Interviewer: A tryptophan sits on a target loop at this site, beside helices rich in nonpolar side chains. The target is a cAMP-binding domain of the CRP or protein kinase regulatory subunit type, from Eubacterium pyruvativorans: MANYETIIPTYIPILQKTPLFGTIDPADYPELLDFLQASVRRFRKGQMLVNLGDPFRHIGIVLEGTLEGSFENENFDQINMNYFQKGDLFGEALALANIEYSPIQLRALEDSLVLYLDPSVIYRTDAWDSPSKKSIIANLVRGLSLQNVFLNLKIRIHTQKSIRDKVLIYLYSLPAGPDGWKTVPFSQTALAEFLGVNRSALARELTKMKADGVLKTDRRRFLLL

The starting minibinder has 63 residues: MSEEEKEILDFINKFQEQVKEMVKSGDADPRDIIRKLAVISVFFEFLGGGRELFLKFRAKNEN

Backbone model:
Amino acid sequence: MANYETIIPTYIPILQKTPLFGTIDPADYPELLDFLQASVRRFRKGQMLVNLGDPFRHIGIVLEGTLEGSFENENFDQINMNYFQKGDLFGEALALANIEYSPIQLRALEDSLVLYLDPSVIYRTDAWDSPSKKSIIANLVRGLSLQNVFLNLKIRIHTQKSIRDKVLIYLYSLPAGPDGWKTVPFSQTALAEFLGVNRSALARELTKMKADGVLKTDRRRFLLL
Amino acid sequence: MSEEEKEILDFINKFQEQVKEMVKSGDADPRDIIRKLAVISVFFEFLGGGRELFLKFRAKNEN
């Protein structure tokens, strides 16, 4: 099926921004989309893409719109985990792990257009017969590796008892510039959300840490002392 | 930590060690690395709230 051929030229800039296609010459995209058995799907606001407990066998790329990933905790509250916007990949871990039951659900928050890819093709014998196909495989390894580092860090942070320890573990994980300063890629509000703490409590703790001589700050830059 | 959370973390640690060994060997097919990394990512999701789905996964794989 090739229903993507008429609309993909419009979305080449979005594909170029994805981790999956970003290192690949757009001239190779038609070959790769055909190899990955690409198809385009539309979802209306409120429509479910994936229900809890259902299998999901596609890598998805958001071309338009916004999706929400969520799960239920043991009290049956829905907890929003992720939003997926233009250029975001979703479902790659579920599809590639071949897990029968999805631990999350995906819902369209607005009218959305999604590119679906079949990752099972990477196991075919012709998956290595061109440099662009090899690059797709390398990009999947890189993307999943980075996701695993991020998720492992998040778990280590969430097991800490104090806000100070959460901040320190996070700052230790960041690369230092030549001057020793580390750049946090979050606003203070977003950092509080990432650490799982109250924004006001984070601000108070950062002030205490500065007063205690534990760190210096300059906007989003931090120096561990 | 619950017994289920310990079990999920044990699976994560086991698979992470397997990936580390595969990378060090230099001989592993990257596609096998992809699958294990994907499984690890899903197990982190089980820790995040998919406990009932983990129990179904465990029951099915114990047969």

What kind of evidence is there?

Designer: Every structure and outcome here is computed by prediction, and no binding has been measured.

Interviewer: Which way does affinity move with Phe11Tyr in the binder?

Designer: Upward, as modelled, so this mutant becomes the incumbent, the design that further substitutions build on. Neither ring at this first-helix position makes steady target contact, and binder Arg35 loses its hydrogen bond to the backbone of target Ala97. The contacts don't explain the gain.

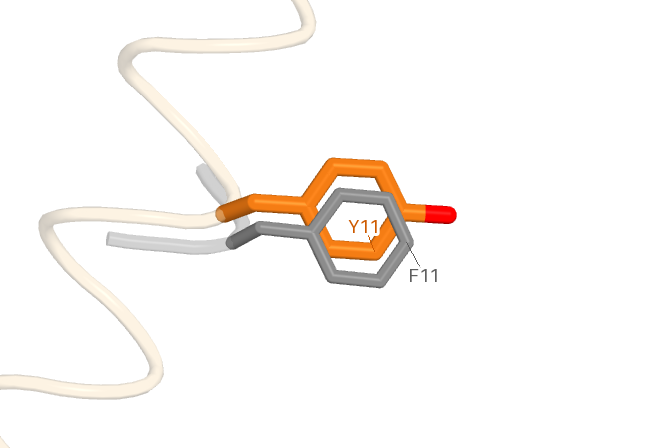
Phe11Tyr, with the old side chain gray and the new one orange; target residues, blue in close-ups, are too distant to appear. Throughout, dashed lines are the polar contacts of just the one model drawn; only those that persist from model to model count as bonds in the text.

Interviewer: Assume Asp29Glu/Leu37Arg is introduced. Is binding predicted to drop?

Designer: Yes, steeply, and the binder can't be placed reliably. Its loop residue Asp29 only grazes target Trp128, while Leu37, on its second helix, rests against target Leu144 and Ser145. Burying a charge there is probably costly, though the substitutions aren't separated.

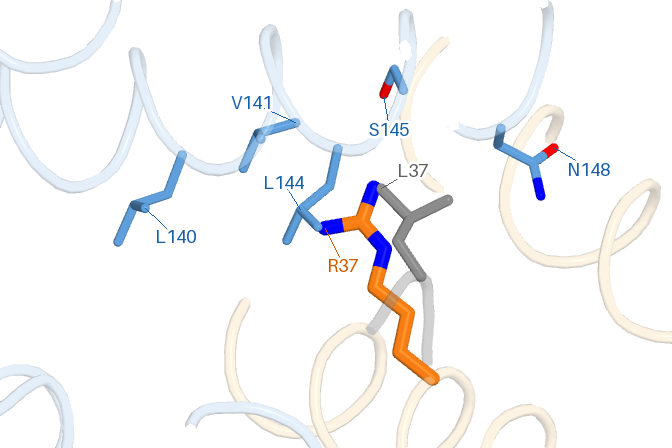
Leu37Arg overlaid on the incumbent's pose, near target Leu144, Ser145 and Asn148.

Interviewer: Good or bad for binding: Ser41Asn?

Designer: Neither, by prediction, so the incumbent stays. On the second helix, serine hydrogen-bonds to target Gln147. The longer asparagine also bonds to target Asn148 and the Leu144 backbone, and touches Leu151. The cost of stripping water from the amide may offset those additions.

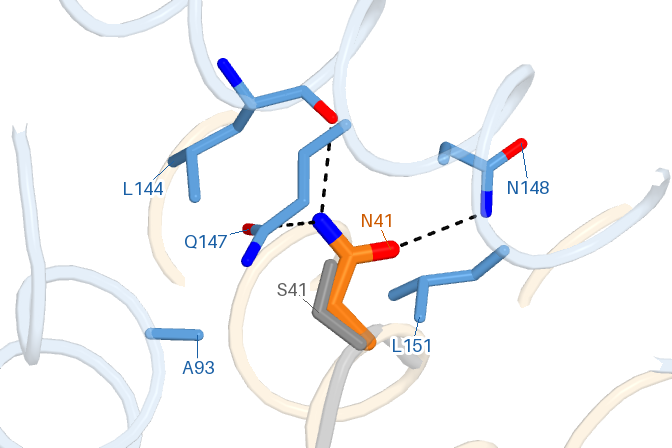
Ser41Asn among target Leu144, Gln147, Asn148 and Leu151.

Interviewer: Say Phe15Leu/Ser41Asn/Phe44Ala goes in. Gain, loss, or no real change?

Designer: A predicted gain, and all three carry forward. Binder Asn41 makes the bonds just described, and position 15 has no steady contact either way. Ala44 keeps phenylalanine's contacts with target Leu151 and Ile155 but not Asn152, while binder Phe46 picks up target Met81 and Ile104. Less bulk may let the second helix settle, but no single substitution can take the credit.

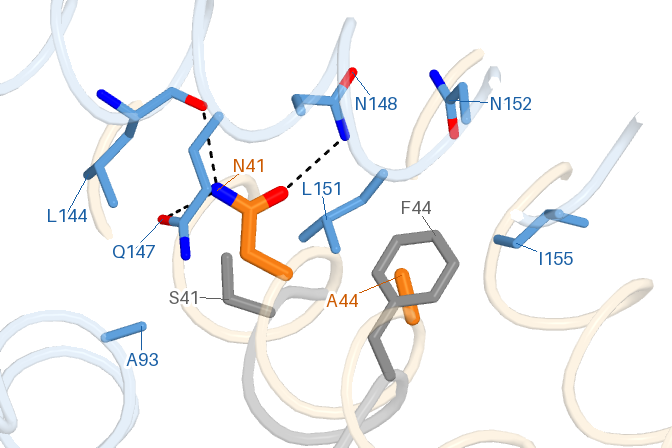
Ser41Asn and Phe44Ala beside target Gln147, Asn148, Leu151 and Ile155.

Interviewer: What is the impact of Gln16Ser/Gly49Trp/Lys60Arg on binding strength?

Designer: Predicted strength decreases. Gln16, on the binder's first helix, hydrogen-bonds to target Asn148 and Asn152, and serine loses both, presumably being too short. That may outweigh the new loop tryptophan's contact with target Phe71, though any of the three could contribute. Arg60 preserves the salt bridge to target Glu100.

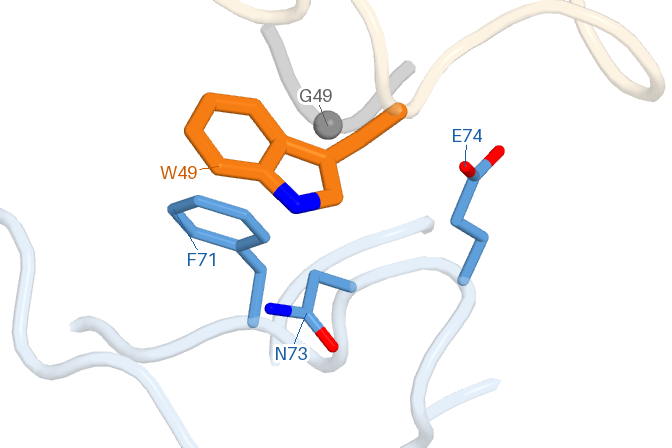
Gly49Trp with target Phe71, Asn73 and Glu74.

Interviewer: Where does affinity go with Gln16Asn/Arg51His?

Designer: Up, in the prediction, making this the incumbent. Asparagine retains an amide and the bonds to target Asn148 and Asn152. On the third helix, histidine gives up arginine's faint contact with target Glu74. Binder Leu37 also regains contact with target Ser145, but these small shifts don't clearly explain the improvement.

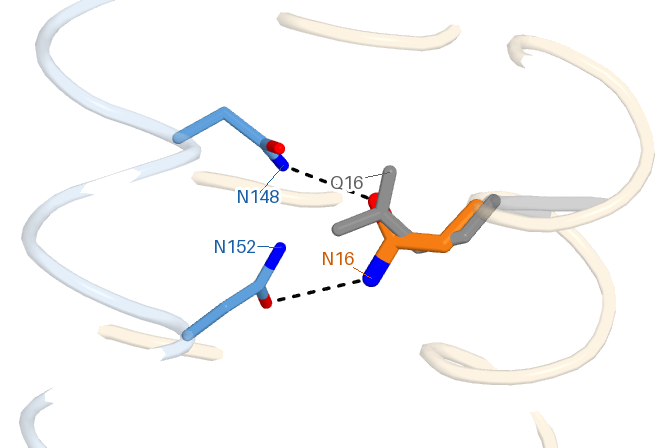
Gln16Asn facing target Asn148 and Asn152.

Interviewer: Suppose Arg31Glu/Leu37Gln is introduced. Is binding expected to fall?

Designer: Yes, it's predicted to fall sharply, with no dependable bound arrangement. Binder Arg31 lies against target Tyr123 and Trp128 and hydrogen-bonds to the Arg124 backbone. Glutamate's side chain cannot donate such a bond, and glutamine puts a polar group beside target Leu144. Either could be responsible.

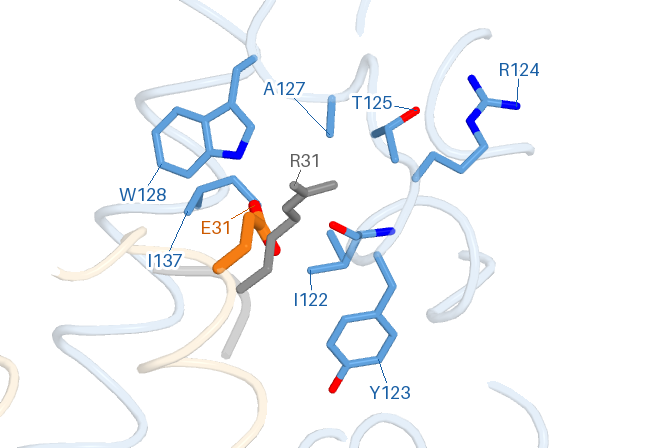
Arg31Glu overlaid on the incumbent's pose, near target Tyr123, Arg124 and Trp128.

Interviewer: Is Val39Thr/Val42Ala/His51Tyr good or bad for binding?

Designer: Bad, as computed. On the second helix, Val39 sits against target Ala97, which the more polar threonine hardly reaches. Ala42 still meets target Ala93, Leu94 and Ile99, and position 51 has no steady partner before or after. Binder Asn41 loses target Leu151 and binder Phe46 loses target Ile104, suggesting a looser fit.

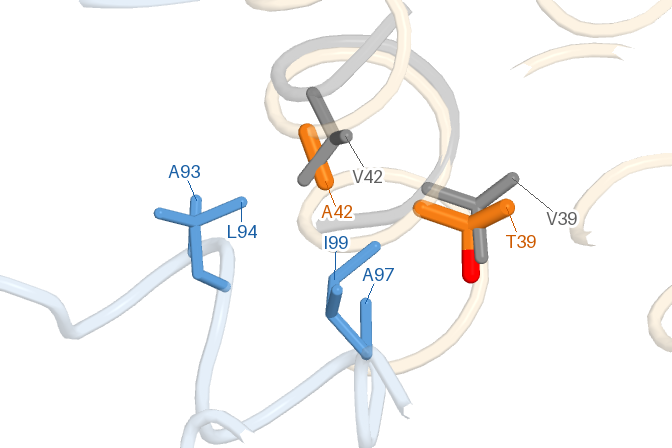
Val42Ala and Val39Thr with target Ala93, Leu94, Ala97 and Ile99.

Interviewer: Say the binder carries Leu53Glu. Gain, loss, or little change?

Designer: A large predicted loss. Both side chains reach from the third helix to target Pro103, but proline's nonpolar ring offers nothing to balance a charge, which probably favors leucine. Binder Ile34 also loses touch with target Tyr123.

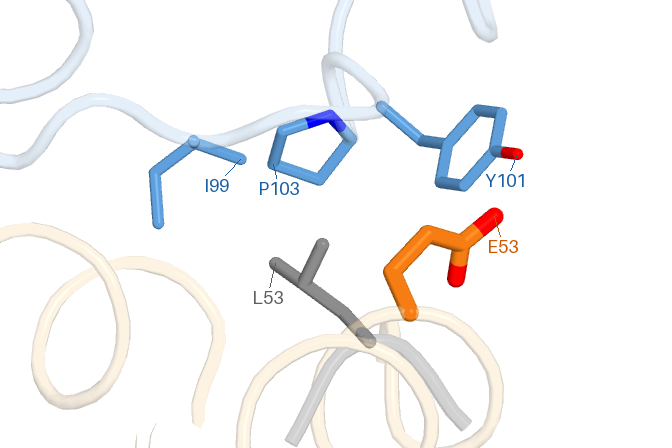
Leu53Glu near target Ile99, Tyr101 and Pro103.

Interviewer: How does Glu45Ser affect binding strength?

Designer: Modelled strength decreases greatly. Glu45, on the second helix, leans on target Met81, whereas serine only brushes Met81, Gln147 and Leu151. Binder Ile34 and Arg35 lose target Tyr123, although binder Arg31 gains a backbone hydrogen bond to it. Glutamate shows no salt bridge, so its reach may be what matters.

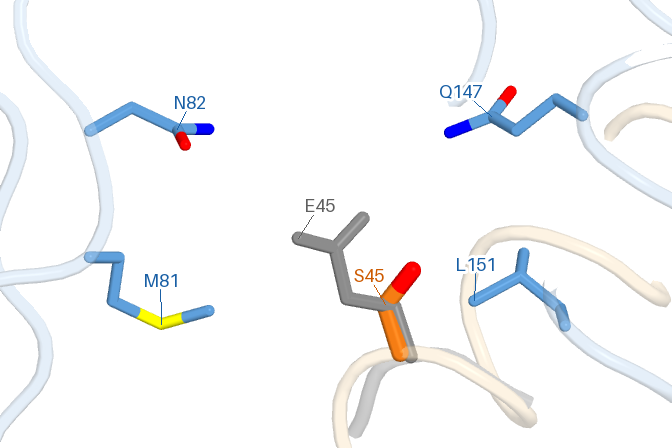
Glu45Ser with target Met81, Asn82, Gln147 and Leu151.

Interviewer: In which direction does Asp29Val/Phe43Thr move affinity?

Designer: Far downward in the prediction, leaving the binder's placement uncertain. In the incumbent, Asp29 has no steady target contact and Phe43 merely skims target Ile99, so contacts explain little. Perhaps these branched replacements, both modest helix formers, disturb the binder's own fold.

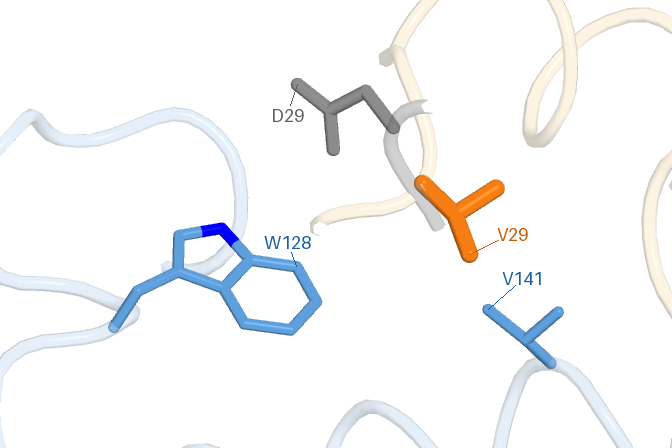
Asp29Val with target Trp128 and Val141.

Interviewer: Assume Val39Thr/His51Tyr goes in, with Val42 retained. Is binding predicted to drop?

Designer: Yes, by a lot. Thr39 again scarcely meets target Ala97, Tyr51 finds no steady partner, and binder Ile34 loses target Tyr123 and Leu140. Threonine's hydroxyl is a plausible cause, but it isn't isolated. The loss is smaller when Val42Ala accompanies this pair, so alanine there seems to soften the damage.

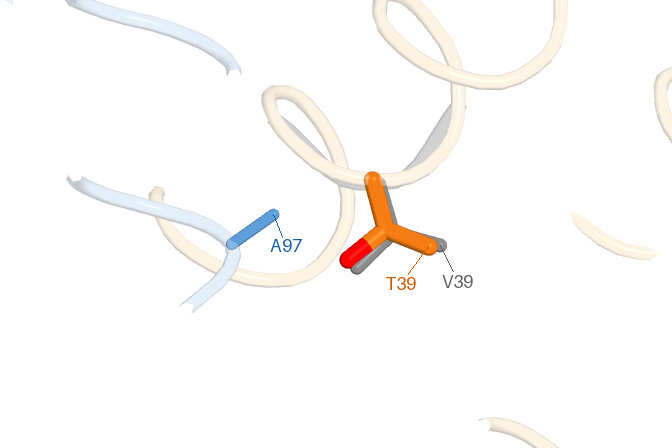
Val39Thr beside target Ala97.

Interviewer: Good or bad for binding: Leu37Ala?

Designer: Very bad, by prediction, and no trustworthy complex emerges. Leucine spans target Leu144, Ser145 and Asn148, a surface a methyl group is unlikely to cover. A need for nonpolar bulk would fit this result and the arginine and glutamine mutants too.

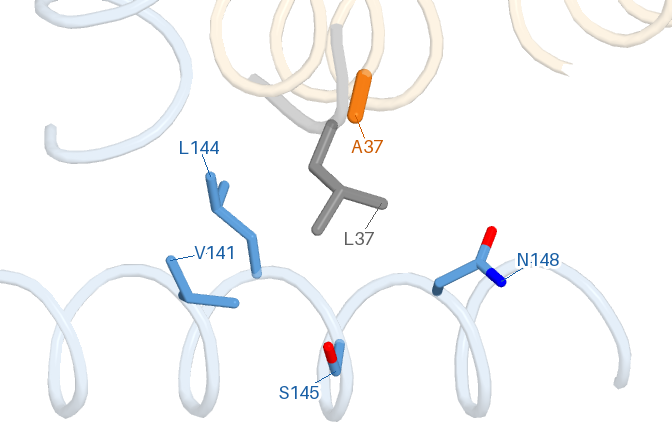
Leu37Ala with target Val141, Leu144, Ser145 and Asn148.

Interviewer: Say Ala44Leu is built in. Gain, loss, or neither?

Designer: A computed loss. Leucine keeps target Leu151 and adds Ile155, but binder Asn16 loses its bond to target Asn148, and binder Ile34 loses target Tyr123 and Ile137. Bulk here may shift the binder, consistent with the earlier gain by the mutant that replaces Phe44.

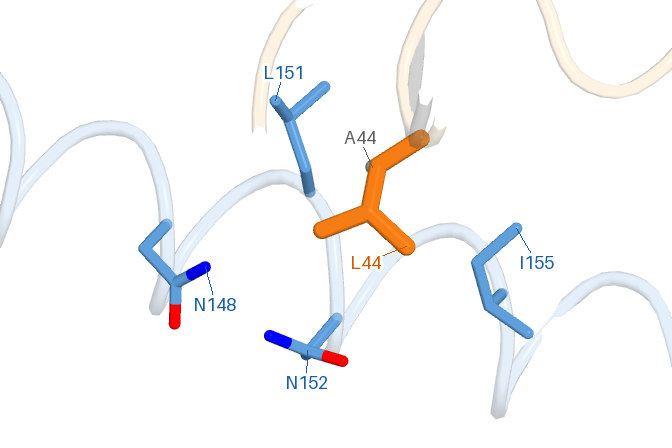
Ala44Leu near target Asn148, Leu151, Asn152 and Ile155.

Interviewer: What does Ala38Ile do to binding strength?

Designer: Predicted strength plunges, and the binder has no reliable position. Ala38, midway along the second helix, nestles among target Ala93, Leu96 and Ala97. Isoleucine probably doesn't fit there.

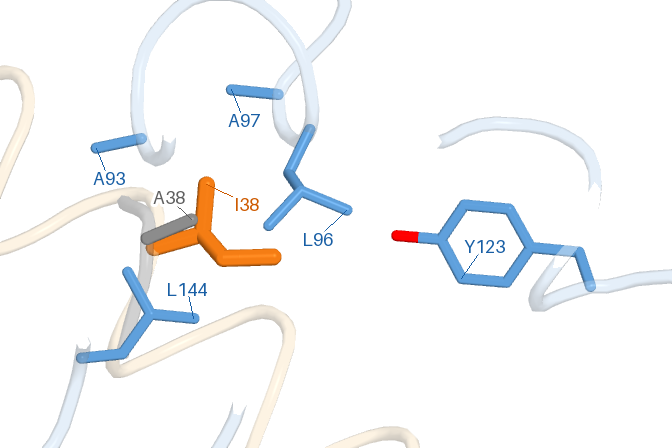
Ala38Ile among target Ala93, Leu96 and Ala97.

Interviewer: Which design ranks highest overall?

Designer: Phe11Tyr/Phe15Leu/Gln16Asn/Ser41Asn/Phe44Ala/Arg51His, which ranks far above the start and has a confidently predicted interface: MSEEEKEILDYINKLNEQVKEMVKSGDADPRDIIRKLAVINVFAEFLGGGHELFLKFRAKNEN

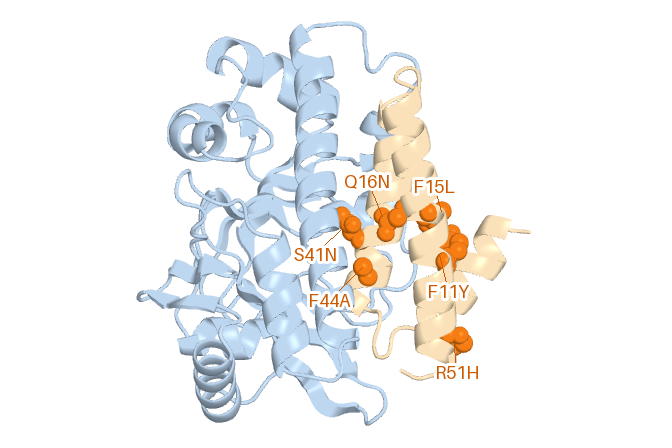
The final complex, with the target pale blue, the binder pale orange and side chains that differ from the start as orange spheres.

Interviewer: So what does this target want from a binder?

Designer: The predictions favor a closely fitted second helix: nonpolar bulk at 37, alanine at 38 and 44, and probably valine at 39. Binder Ile34, Val42 and Phe46 cover further nonpolar surface, while Arg31 lies against target Tyr123 and Trp128. Around that core, they favor amides at binder 16 and 41 facing target Asn148, though Asn41 alone is neutral. They also favor glutamate's reach at 45 toward target Met81 and leucine at 53 against target Pro103, with binder Lys60 pairing with target Glu100.

They argue against shrinking 37 or 45, enlarging 38 or 44, putting an acid at 53, and probably adding polarity at 37 or 39. Changing 29 and 43 together also fares badly, despite how little they touch the target.